Antibody Fv edits against a polymerase beta nucleotidyltransferase domain-containing protein

The target is a polymerase beta nucleotidyltransferase domain-containing protein from the Parcubacteria group: MEKKIKNITNQIVKRYKPEKVFLFGSFATGRAKKNSDVDLLVIKKTKERFTKRLLQVSGLVNSPMGTDILVYTPKEWKSALKEENYFVREIAQTGKLLYDRENKK

Starting Fv, with heavy (HC) and light (LC) chains each numbered sequentially: VH: EVKLVESGGGLVKPGGSLKLSCAASGFDVDDHQMSWVRQTADKRLEWVASIQDEDDPHYSGSVKGRFTISRDIARNILYLQMSSLRSEDTAMYYCARSFLGMKNFAYWGQGTLVTVSA VL: DVVVTQTPLSLPVSLGDQASISCRSSQSVPSSNRNSQLEWYLQKPGQSPKLLIYKVSYRASGVPDRFSGSGSGTDFTLKISRVEAEDLGVYYCFQTLGNVYTFGGGTKLEIK

In silico complex, binder last:
């Protein structure tokens, strides 16, 4: 399970070149069930519209697991935190940082 | 600050038409799912229409074919063009915006009242 | 068509009591990802509705921890551990399944 999540993350990092990748949801909290999807938040500098980013990144990932990928820009991430968006704040507090370009881990 | 202000409500006869507007500020209307939700006098809430991509609006079955959701990106306005109005369309109409990447109603305007009566 | 049924329709409580509101959907809500949208909204008197709980159990901004959501499949519950006067209003559950968006009929929370 962890090995498959690492594989998905590596595909995104190499092919999409994001700033950060977070794991969130049931796999991040340890509440995953057999049929749970992998929830990933990708931070990527881009001028693409939100909906086109999903098409781009989903086309880069090959996995037998169901995946749900959400792509924010760094500015959108900051704005969502400022909005007191509980979803985004939960990711920031309890999500697992799987990749950070600046920290290389 | 996210702000949504609806306008264009009023009294209209059955079979008539009305165009509602929602002026948005603090975000761009084409970056989020935008929606219309209505509330009837008995306090029931009903989803009316949503749009995120220009080519992919979605409508409830009760309004499909009669209402058109659209937006003016340059002016940052969401619209609801209503036609063939019926008495059951009488409601307070709210404009709503999602959180980014979600299909929810995270922000709501104050509403604009539409009354369809002979 | 998706039918969403809330019970009870009216819930009189005393301040400090626990309150529980049930939401039942005619179709199972998949538990995967952000597109599995089982949510709760609160409309206080004279106000627009506000998002309270999203994705079954996540509290929206500013929502106190006395509110909790739970459930899966077709059966979902909103609990308020200690009702306060500011909690009065009408609670709606809300389900998204694909592009079909359905509200429950509402539950009025009122003080005895």
């Amino acid at each position: 399970m962890e090995k498959k999540i690492k594989n998905i993350t590596n595909q995104i990092v190499k092919r999409y070149k994001p700033e950060k990748v977070f794991l969130f949801g049931s796999f991040a909290t340890g509440r995953a069930k057999k049929n749970s999807d992998v929830d990933l938040l990708v931070i990527k500098k881009t001028k693409e519209r939100f909906t086109k980013r999903l098409l781009q990144v989903s086309g880069l990932v090959n996995s037998p697991m169901g995946t749900d990928i959400l792509v924010y820009t760094p500015k959108e991430w900051k704005s969502a935190l400022k909005e007191e968006n509980y979803f985004v704040r939960e990711i920031a507090q309890t999500g697992k940082l799987l990749y950070d370009r600046e920290n290389k881990k | 600050e996210v702000k949504l202000v609806e306008s264009g409500g009023g009294l209209v006869k059955p079979g008539g038409s009305l165009k509602l507007s929602c002026a948005a500020s603090g975000f761009d209307v084409d970056d989020h799912q935008m929606s219309w939700v209505r509330q009837t006098a008995d306090k029931r809430l009903e989803w009316v229409a949503s749009i995120q991509d220009e080519d992919d609006p979605h409508y409830s079955g009760s309004v499909k074919g009669r209402f058109t959701i659209s937006r003016d990106i340059a002016r940052n306005i969401l619209y609801l063009q209503m036609s063939s109005l019926r008495s059951e369309d009488t409601a307070m109409y709210y404009c709503a915006r999602s959180f980014l990447g979600m299909k929810n109603f995270a922000y709501w305007g104050q509403g604009t009242l539409v009354t369809v009566s002979a | 068509d998706v039918v969403v049924t809330q019970t009870p329709l009216s819930l009189p409580v005393s301040l400090g009591d626990q309150a529980s509101i049930s939401c039942r959907s005619s179709q199972s809500v998949p538990s995967s990802n952000r597109n599995s949208q089982l949510e709760w909204y609160l409309q206080k008197p004279g106000q627009s509705p506000k998002l309270l709980i999203y994705k079954v159990s996540y509290r929206a901004s500013g929502v106190p921890d006395r509110f909790s959501g739970s459930g899966s499949g077709t059966d979902f519950t909103l609990k308020i551990s200690r009702v306060e006067a500011e909690d009065l209003g009408v609670y709606y559950c809300f389900q998204t399944l694909g592009n079909v968006y359905t509200f429950g009929g509402g539950t009025k929370l009122e003080i005895k």

All structures and binding outcomes here are computed predictions, and none comes from an assay.

1. LC R34G removes a CDR-L1 side chain that lies against target D68 and L70. In this binder, the edit does not appreciably alter predicted binding, and the parent is kept. Glycine makes no lasting contact, so the arginine seems to add little at this stage.

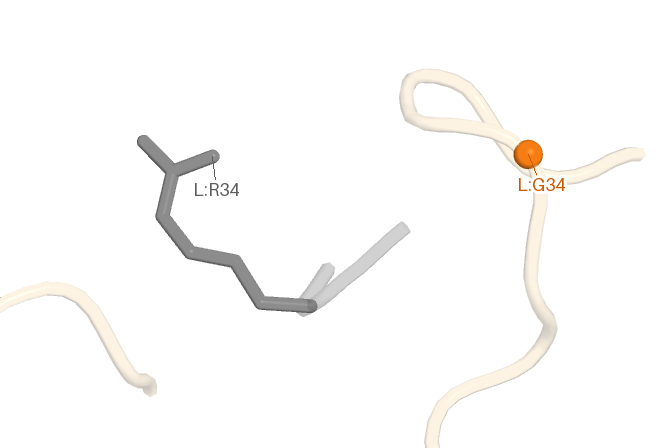
LC R34G, in the scheme of gray for old side chains, orange for new and blue for target residues, none of which is near enough to draw here. Only one of the repeated predictions is pictured each time, with dashes for its possible hydrogen bonds; some don't hold up in repeat predictions, and the text doesn't count them.

2. LC R34S swaps the same arginine, beside target D68 and L70, for a small polar residue. Think of it as a neutral edit for predicted binding. The mutant's pose is uncertain, leaving its contacts unknown.

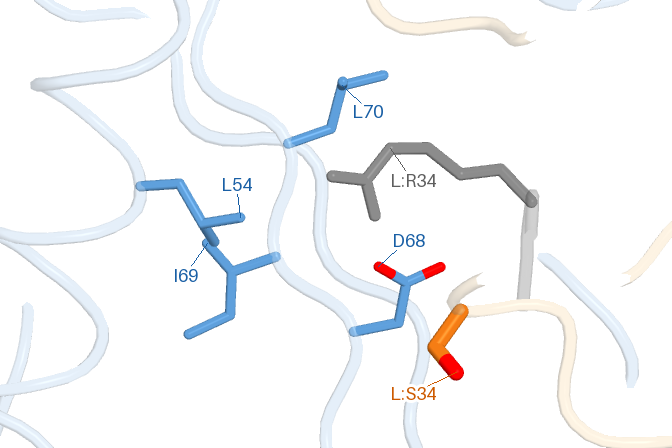
LC R34S, overlaid on the parent's pose, with target L54, D68, I69 and L70.

3. LC K55M + LC A60V changes two CDR-L2 residues: a lysine salt-bridged to target D39 and an alanine grazing target Y86. The mutant is a weaker predicted hit than the parent. It cannot be placed reliably. Loss of the charge pair is a plausible cause, but the edits are not separated.

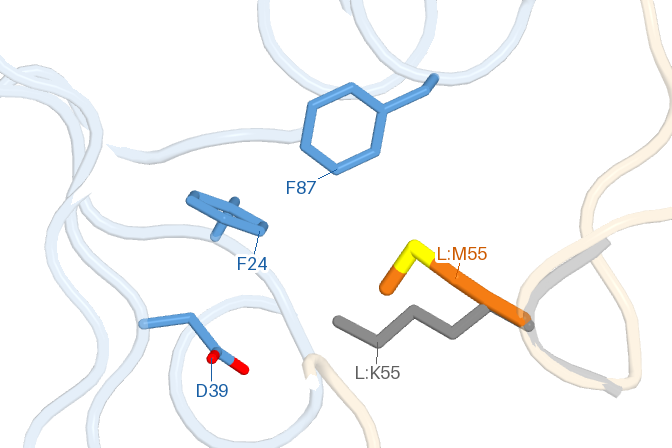
LC K55M, overlaid on the parent's pose, with target F24, D39 and F87.

4. HC F99R puts a charge in place of a CDR-H3 ring resting on target N85. If it is applied, binding is expected to go down. No dependable pose emerges, though the site may prefer a nonpolar side chain.

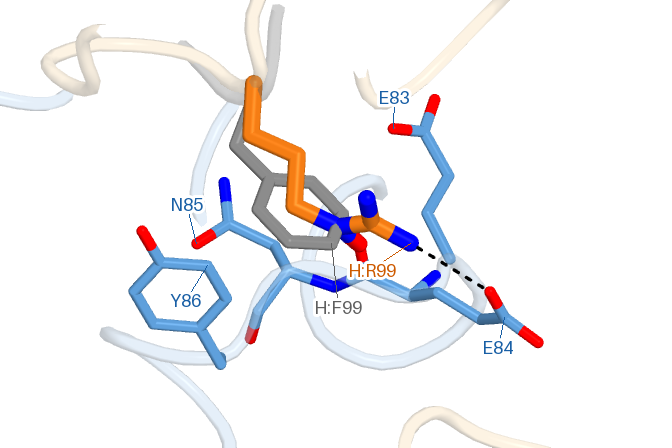
HC F99R with target E83, E84, N85 and Y86.

5. HC D30Y replaces a CDR-H1 aspartate that touches target R49. In this binder, the edit boosts predicted binding, and the mutant becomes the parent. Tyrosine both lies against R49 and hydrogen-bonds to it, probably giving the long arginine side chain a broader surface to rest on.

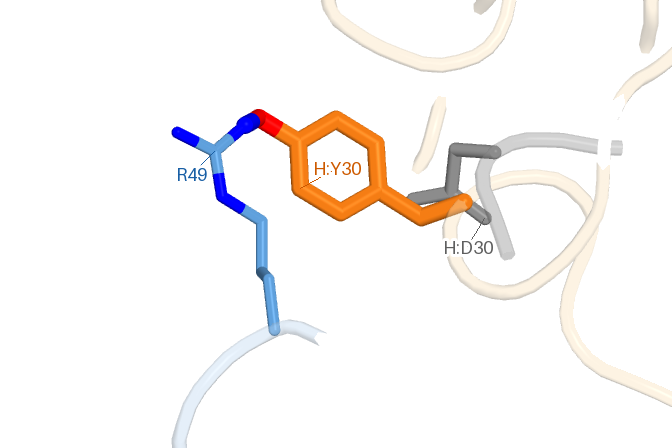
HC D30Y with target R49.

6. HC D53P alters a CDR-H2 aspartate that contacts and hydrogen-bonds to target T51. Think of it as a downgrade to modelled binding. Proline still touches T51 but cannot make the bond, and HC Q52 loses its own contact there. These losses apparently outweigh a new salt bridge from HC D28 to target R49.

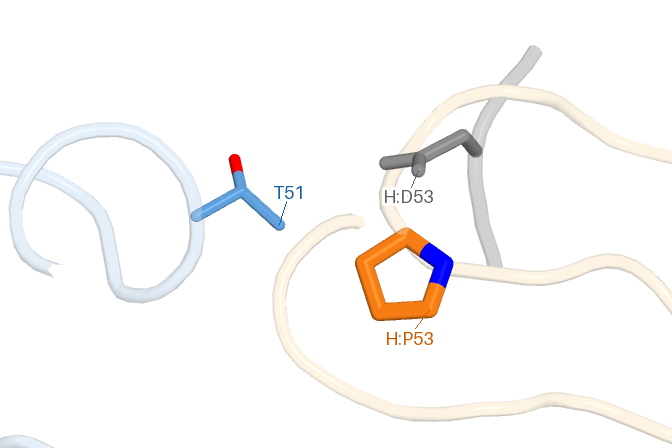
HC D53P with target T51.

7. LC S61G trims a CDR-L2 serine that only brushes target K82 and E83. The mutant is a predicted hit comparable to the parent, which stays. Glycine has no stable contact, and there was probably little to lose.

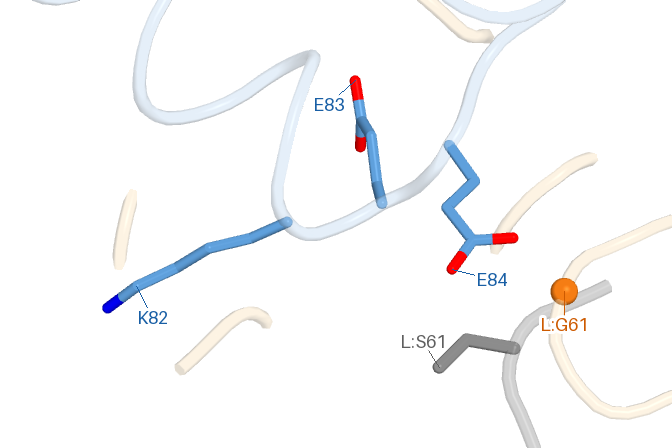
LC S61G with target K82, E83 and E84.

8. HC Q52F replaces a CDR-H2 glutamine lying against target T51. If it is applied, binding is predicted to go up, and the edit is carried forward. Phenylalanine spans target R49, F50 and T51, while both it and HC Y30 gain backbone hydrogen bonds to R49. The wider packing and added bonds likely seat these loops more firmly.

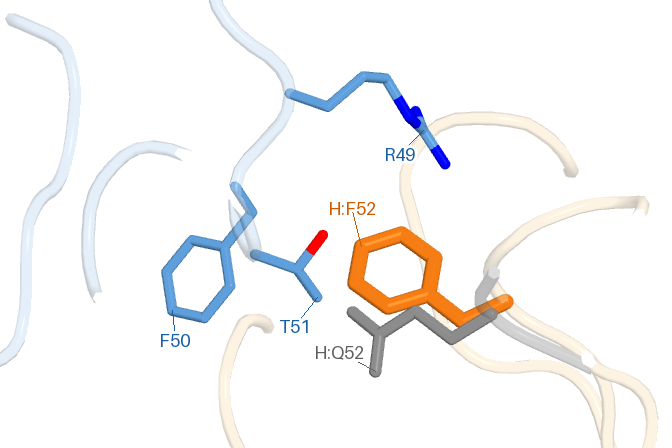
HC Q52F with target R49, F50 and T51.

9. LC R34G is now made in a parent whose arginine touches and salt-bridges target D68. In this binder, the edit reduces predicted binding. Glycine offers only a backbone hydrogen bond to D68. The salt bridge, absent from the starting design, may explain the contrast with mutant 1: an edit's cost can depend on its background.

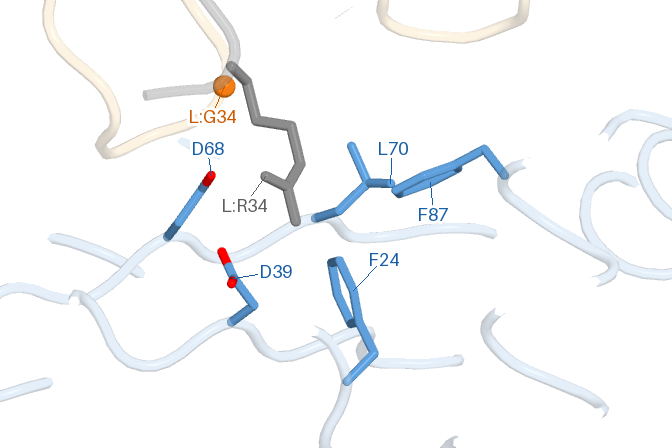
LC R34G with target F24, D39, D68, L70 and F87.

10. HC F52L exchanges the ring covering target R49, F50 and T51 for a smaller hydrophobic group. It counts as neutral for computed binding, and phenylalanine stays. Leucine packs only against T51 but keeps the backbone bond to R49. New contacts from LC R34 to target L70 and LC Y58 to target E90 may compensate.

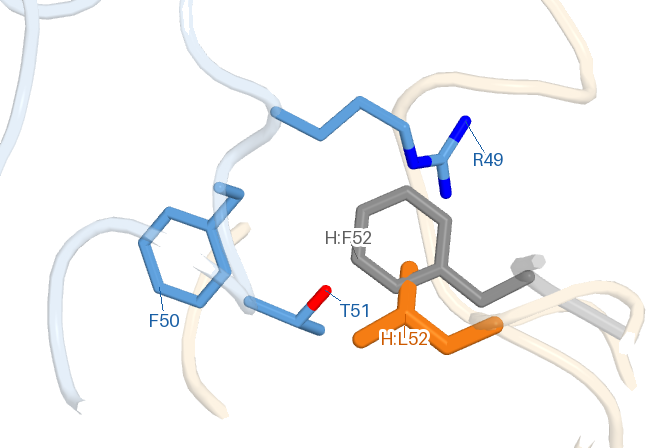
HC F52L with target R49, F50 and T51.

11. HC L100V + LC Y54F alters a CDR-H3 leucine nestled against target F50, Y72 and E76, and a framework tyrosine hydrogen-bonded to the backbone of target Y86. The mutant is a weaker predicted hit than the parent. The pose shifts: valine leaves F50 for target E76, S79, A80 and E83, while phenylalanine meets target F87. Either the lost aromatic packing or the missing hydroxyl could be responsible.

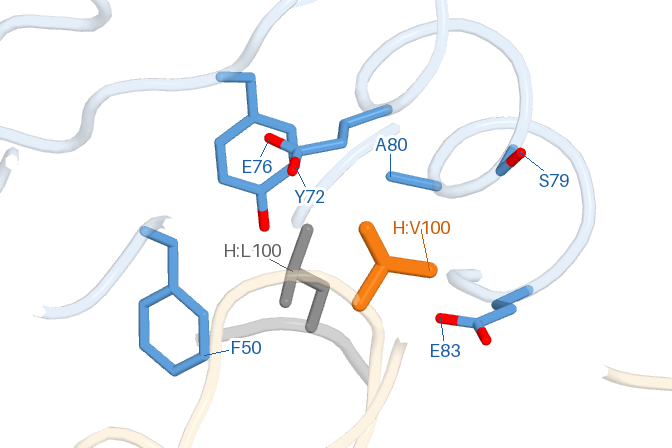
HC L100V with target F50, Y72, E76, S79, A80 and E83.

12. HC F99V + LC N33S shrinks the ring on target N85 and a CDR-L1 asparagine that skims target D68. If both are applied, predicted binding goes up sharply, making this the new parent. In a shifted pose, valine reaches target N85, Y86 and F87, while serine still only skims D68. HC V2 gains contact with target E83, and HC D53 and HC N104 add hydrogen bonds to target T51 and Y86, respectively. HC F52 loses its bond to target R49 and its packing on T51. A compact side chain may let CDR-H3 settle more closely, although neither edit is tested alone.

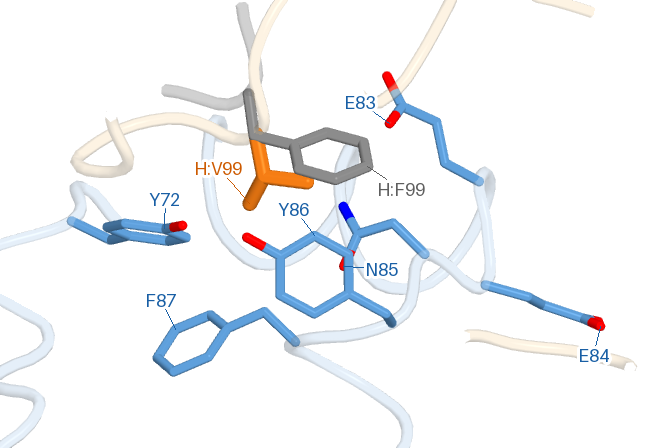
HC F99V with target Y72, E83, E84, N85, Y86 and F87.

13. HC Y30N + HC M102F changes the tyrosine on target R49 and a CDR-H3 methionine on target F87. In this binder, the pair leaves predicted binding about level and is not kept. Asparagine makes no steady contact, whereas phenylalanine holds F87 and adds target L70, so a loss and a gain may cancel.

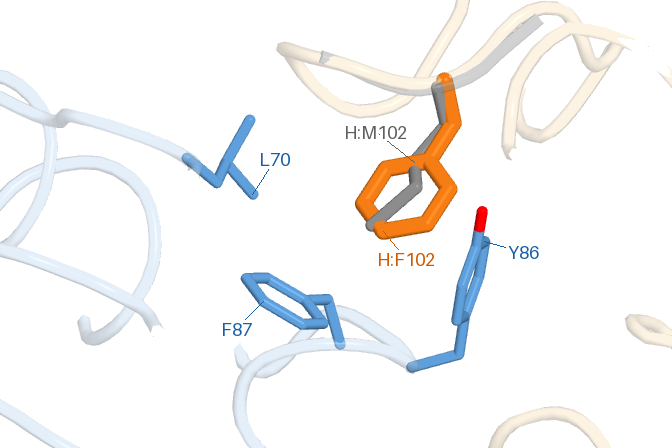
HC M102F with target L70, Y86 and F87.

14. HC G101N adds a side chain where CDR-H3 lightly touches target F50 and L70. Think of it as a downgrade to predicted binding. Asparagine meets F50 and hydrogen-bonds to target Y72, but the pose moves, parting HC V2 from target E83 and HC V99 from target Y86. The added bulk probably disturbs the wider fit.

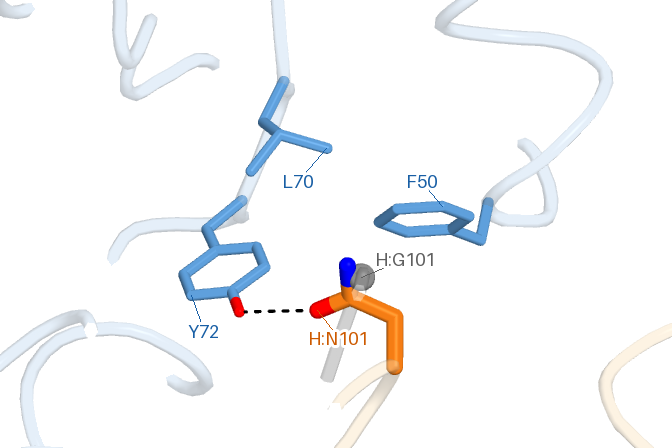
HC G101N with target F50, L70 and Y72.

15. HC F52M + LC A60V replaces the ring on target F50 and the alanine at the edge of target Y86. The mutant is a comparable hit in the model, so the parent stands. Methionine makes a backbone bond to target R49 and valine leans on Y86. Losses elsewhere, including the HC D31 salt bridge to R49, may offset these gains.

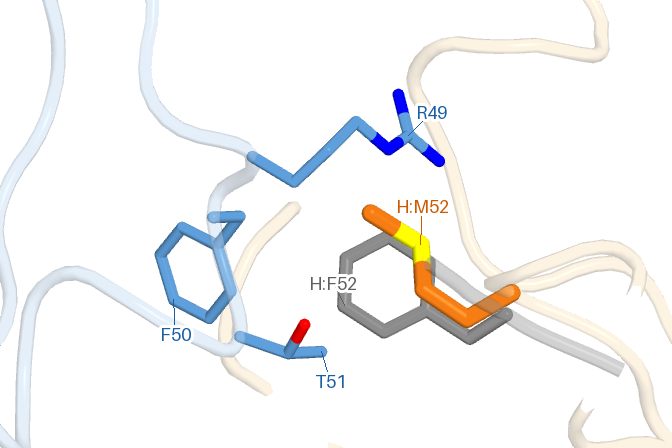
HC F52M with target R49, F50 and T51.

16. HC G101F + HC Y107D changes the glycine near target F50 and L70 and a CDR-H3 tyrosine hydrogen-bonded to target E83. If both are applied, binding is expected to fall steeply. Phenylalanine contacts target F50 and Y72 in a shifted pose, HC L100 loses F50, and aspartate finds no lasting partner. Crowding at HC 101 would agree with mutant 14, but an acid near E83 could also contribute.

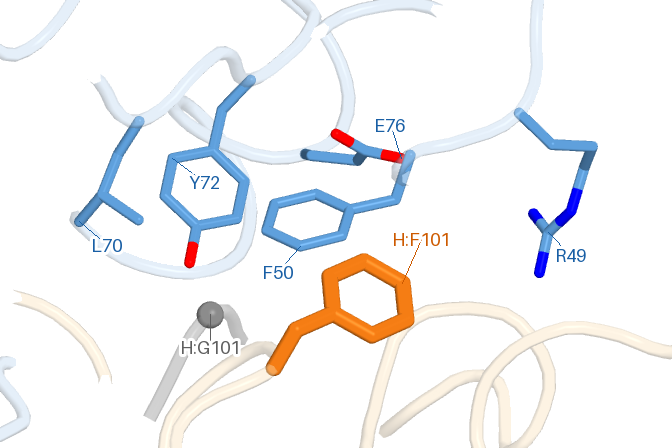
HC G101F with target R49, F50, L70, Y72 and E76.

17. LC S61N enlarges a serine that now hydrogen-bonds to target R89. In this binder, the edit makes little difference to predicted binding and is not adopted. Asparagine keeps that bond, adds one to the backbone of target E84 and touches target Y86, while LC Y54 loses its packing on target E90. The extra contacts bring no evident benefit.

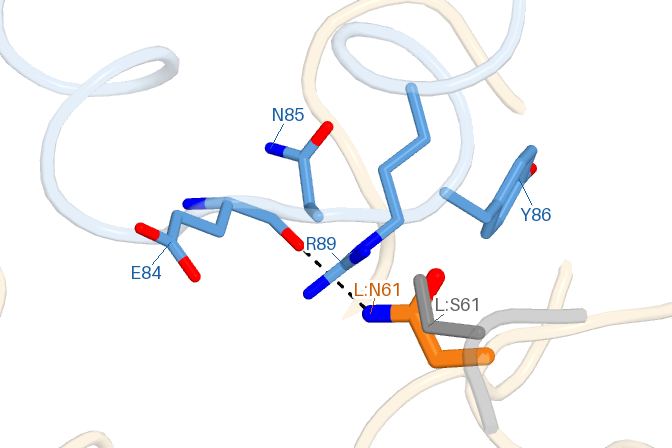
LC S61N with target E84, N85, Y86 and R89.

The best design overall is mutant 12, carrying HC D30Y + HC Q52F + HC F99V + LC N33S. It is predicted to bind far better than the starting Fv, with a confidently modelled interface.

Final sequence: VH: EVKLVESGGGLVKPGGSLKLSCAASGFDVYDHQMSWVRQTADKRLEWVASIFDEDDPHYSGSVKGRFTISRDIARNILYLQMSSLRSEDTAMYYCARSVLGMKNFAYWGQGTLVTVSA VL: DVVVTQTPLSLPVSLGDQASISCRSSQSVPSSSRNSQLEWYLQKPGQSPKLLIYKVSYRASGVPDRFSGSGSGTDFTLKISRVEAEDLGVYYCFQTLGNVYTFGGGTKLEIK

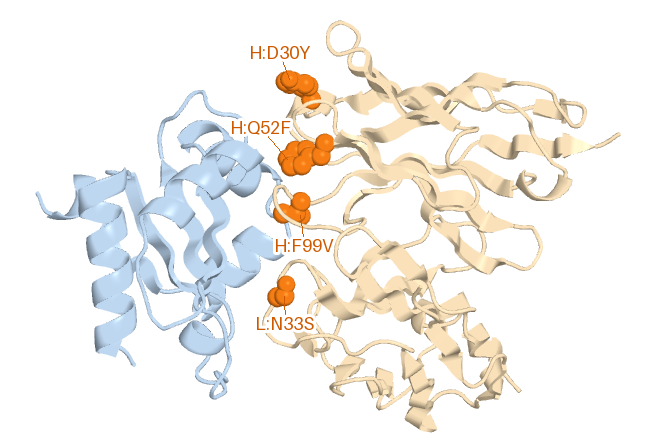
The final complex, with the target pale blue, the binder pale orange and side chains that differ from the start as orange spheres.

The predictions favor a nonpolar CDR-H3 fitted against the target's aromatic residues: compact valine at HC 99 along target N85 to F87, leucine at HC 100 against target F50 and Y72, glycine at HC 101, and methionine or possibly phenylalanine at HC 102. Along target R49 to T51, they favor tyrosine over aspartate at HC 30, a hydrophobic residue such as phenylalanine or leucine at HC 52, and a hydrogen-bonding aspartate at HC 53. Polar partners complete the modelled interface, with HC R97 and HC Y107 at target E83, LC R34 at target D68, and LC Y54 and LC K55 at target E90. LC 61 tolerates both glycine and asparagine.

The predictions disfavor arginine at HC 99, proline at HC 53, added bulk at HC 101, and removal of LC R34 once it forms a salt bridge. Shortening HC L100 or removing the polar groups of LC Y54, LC K55 or HC Y107 also looks risky, though that evidence comes only from paired edits.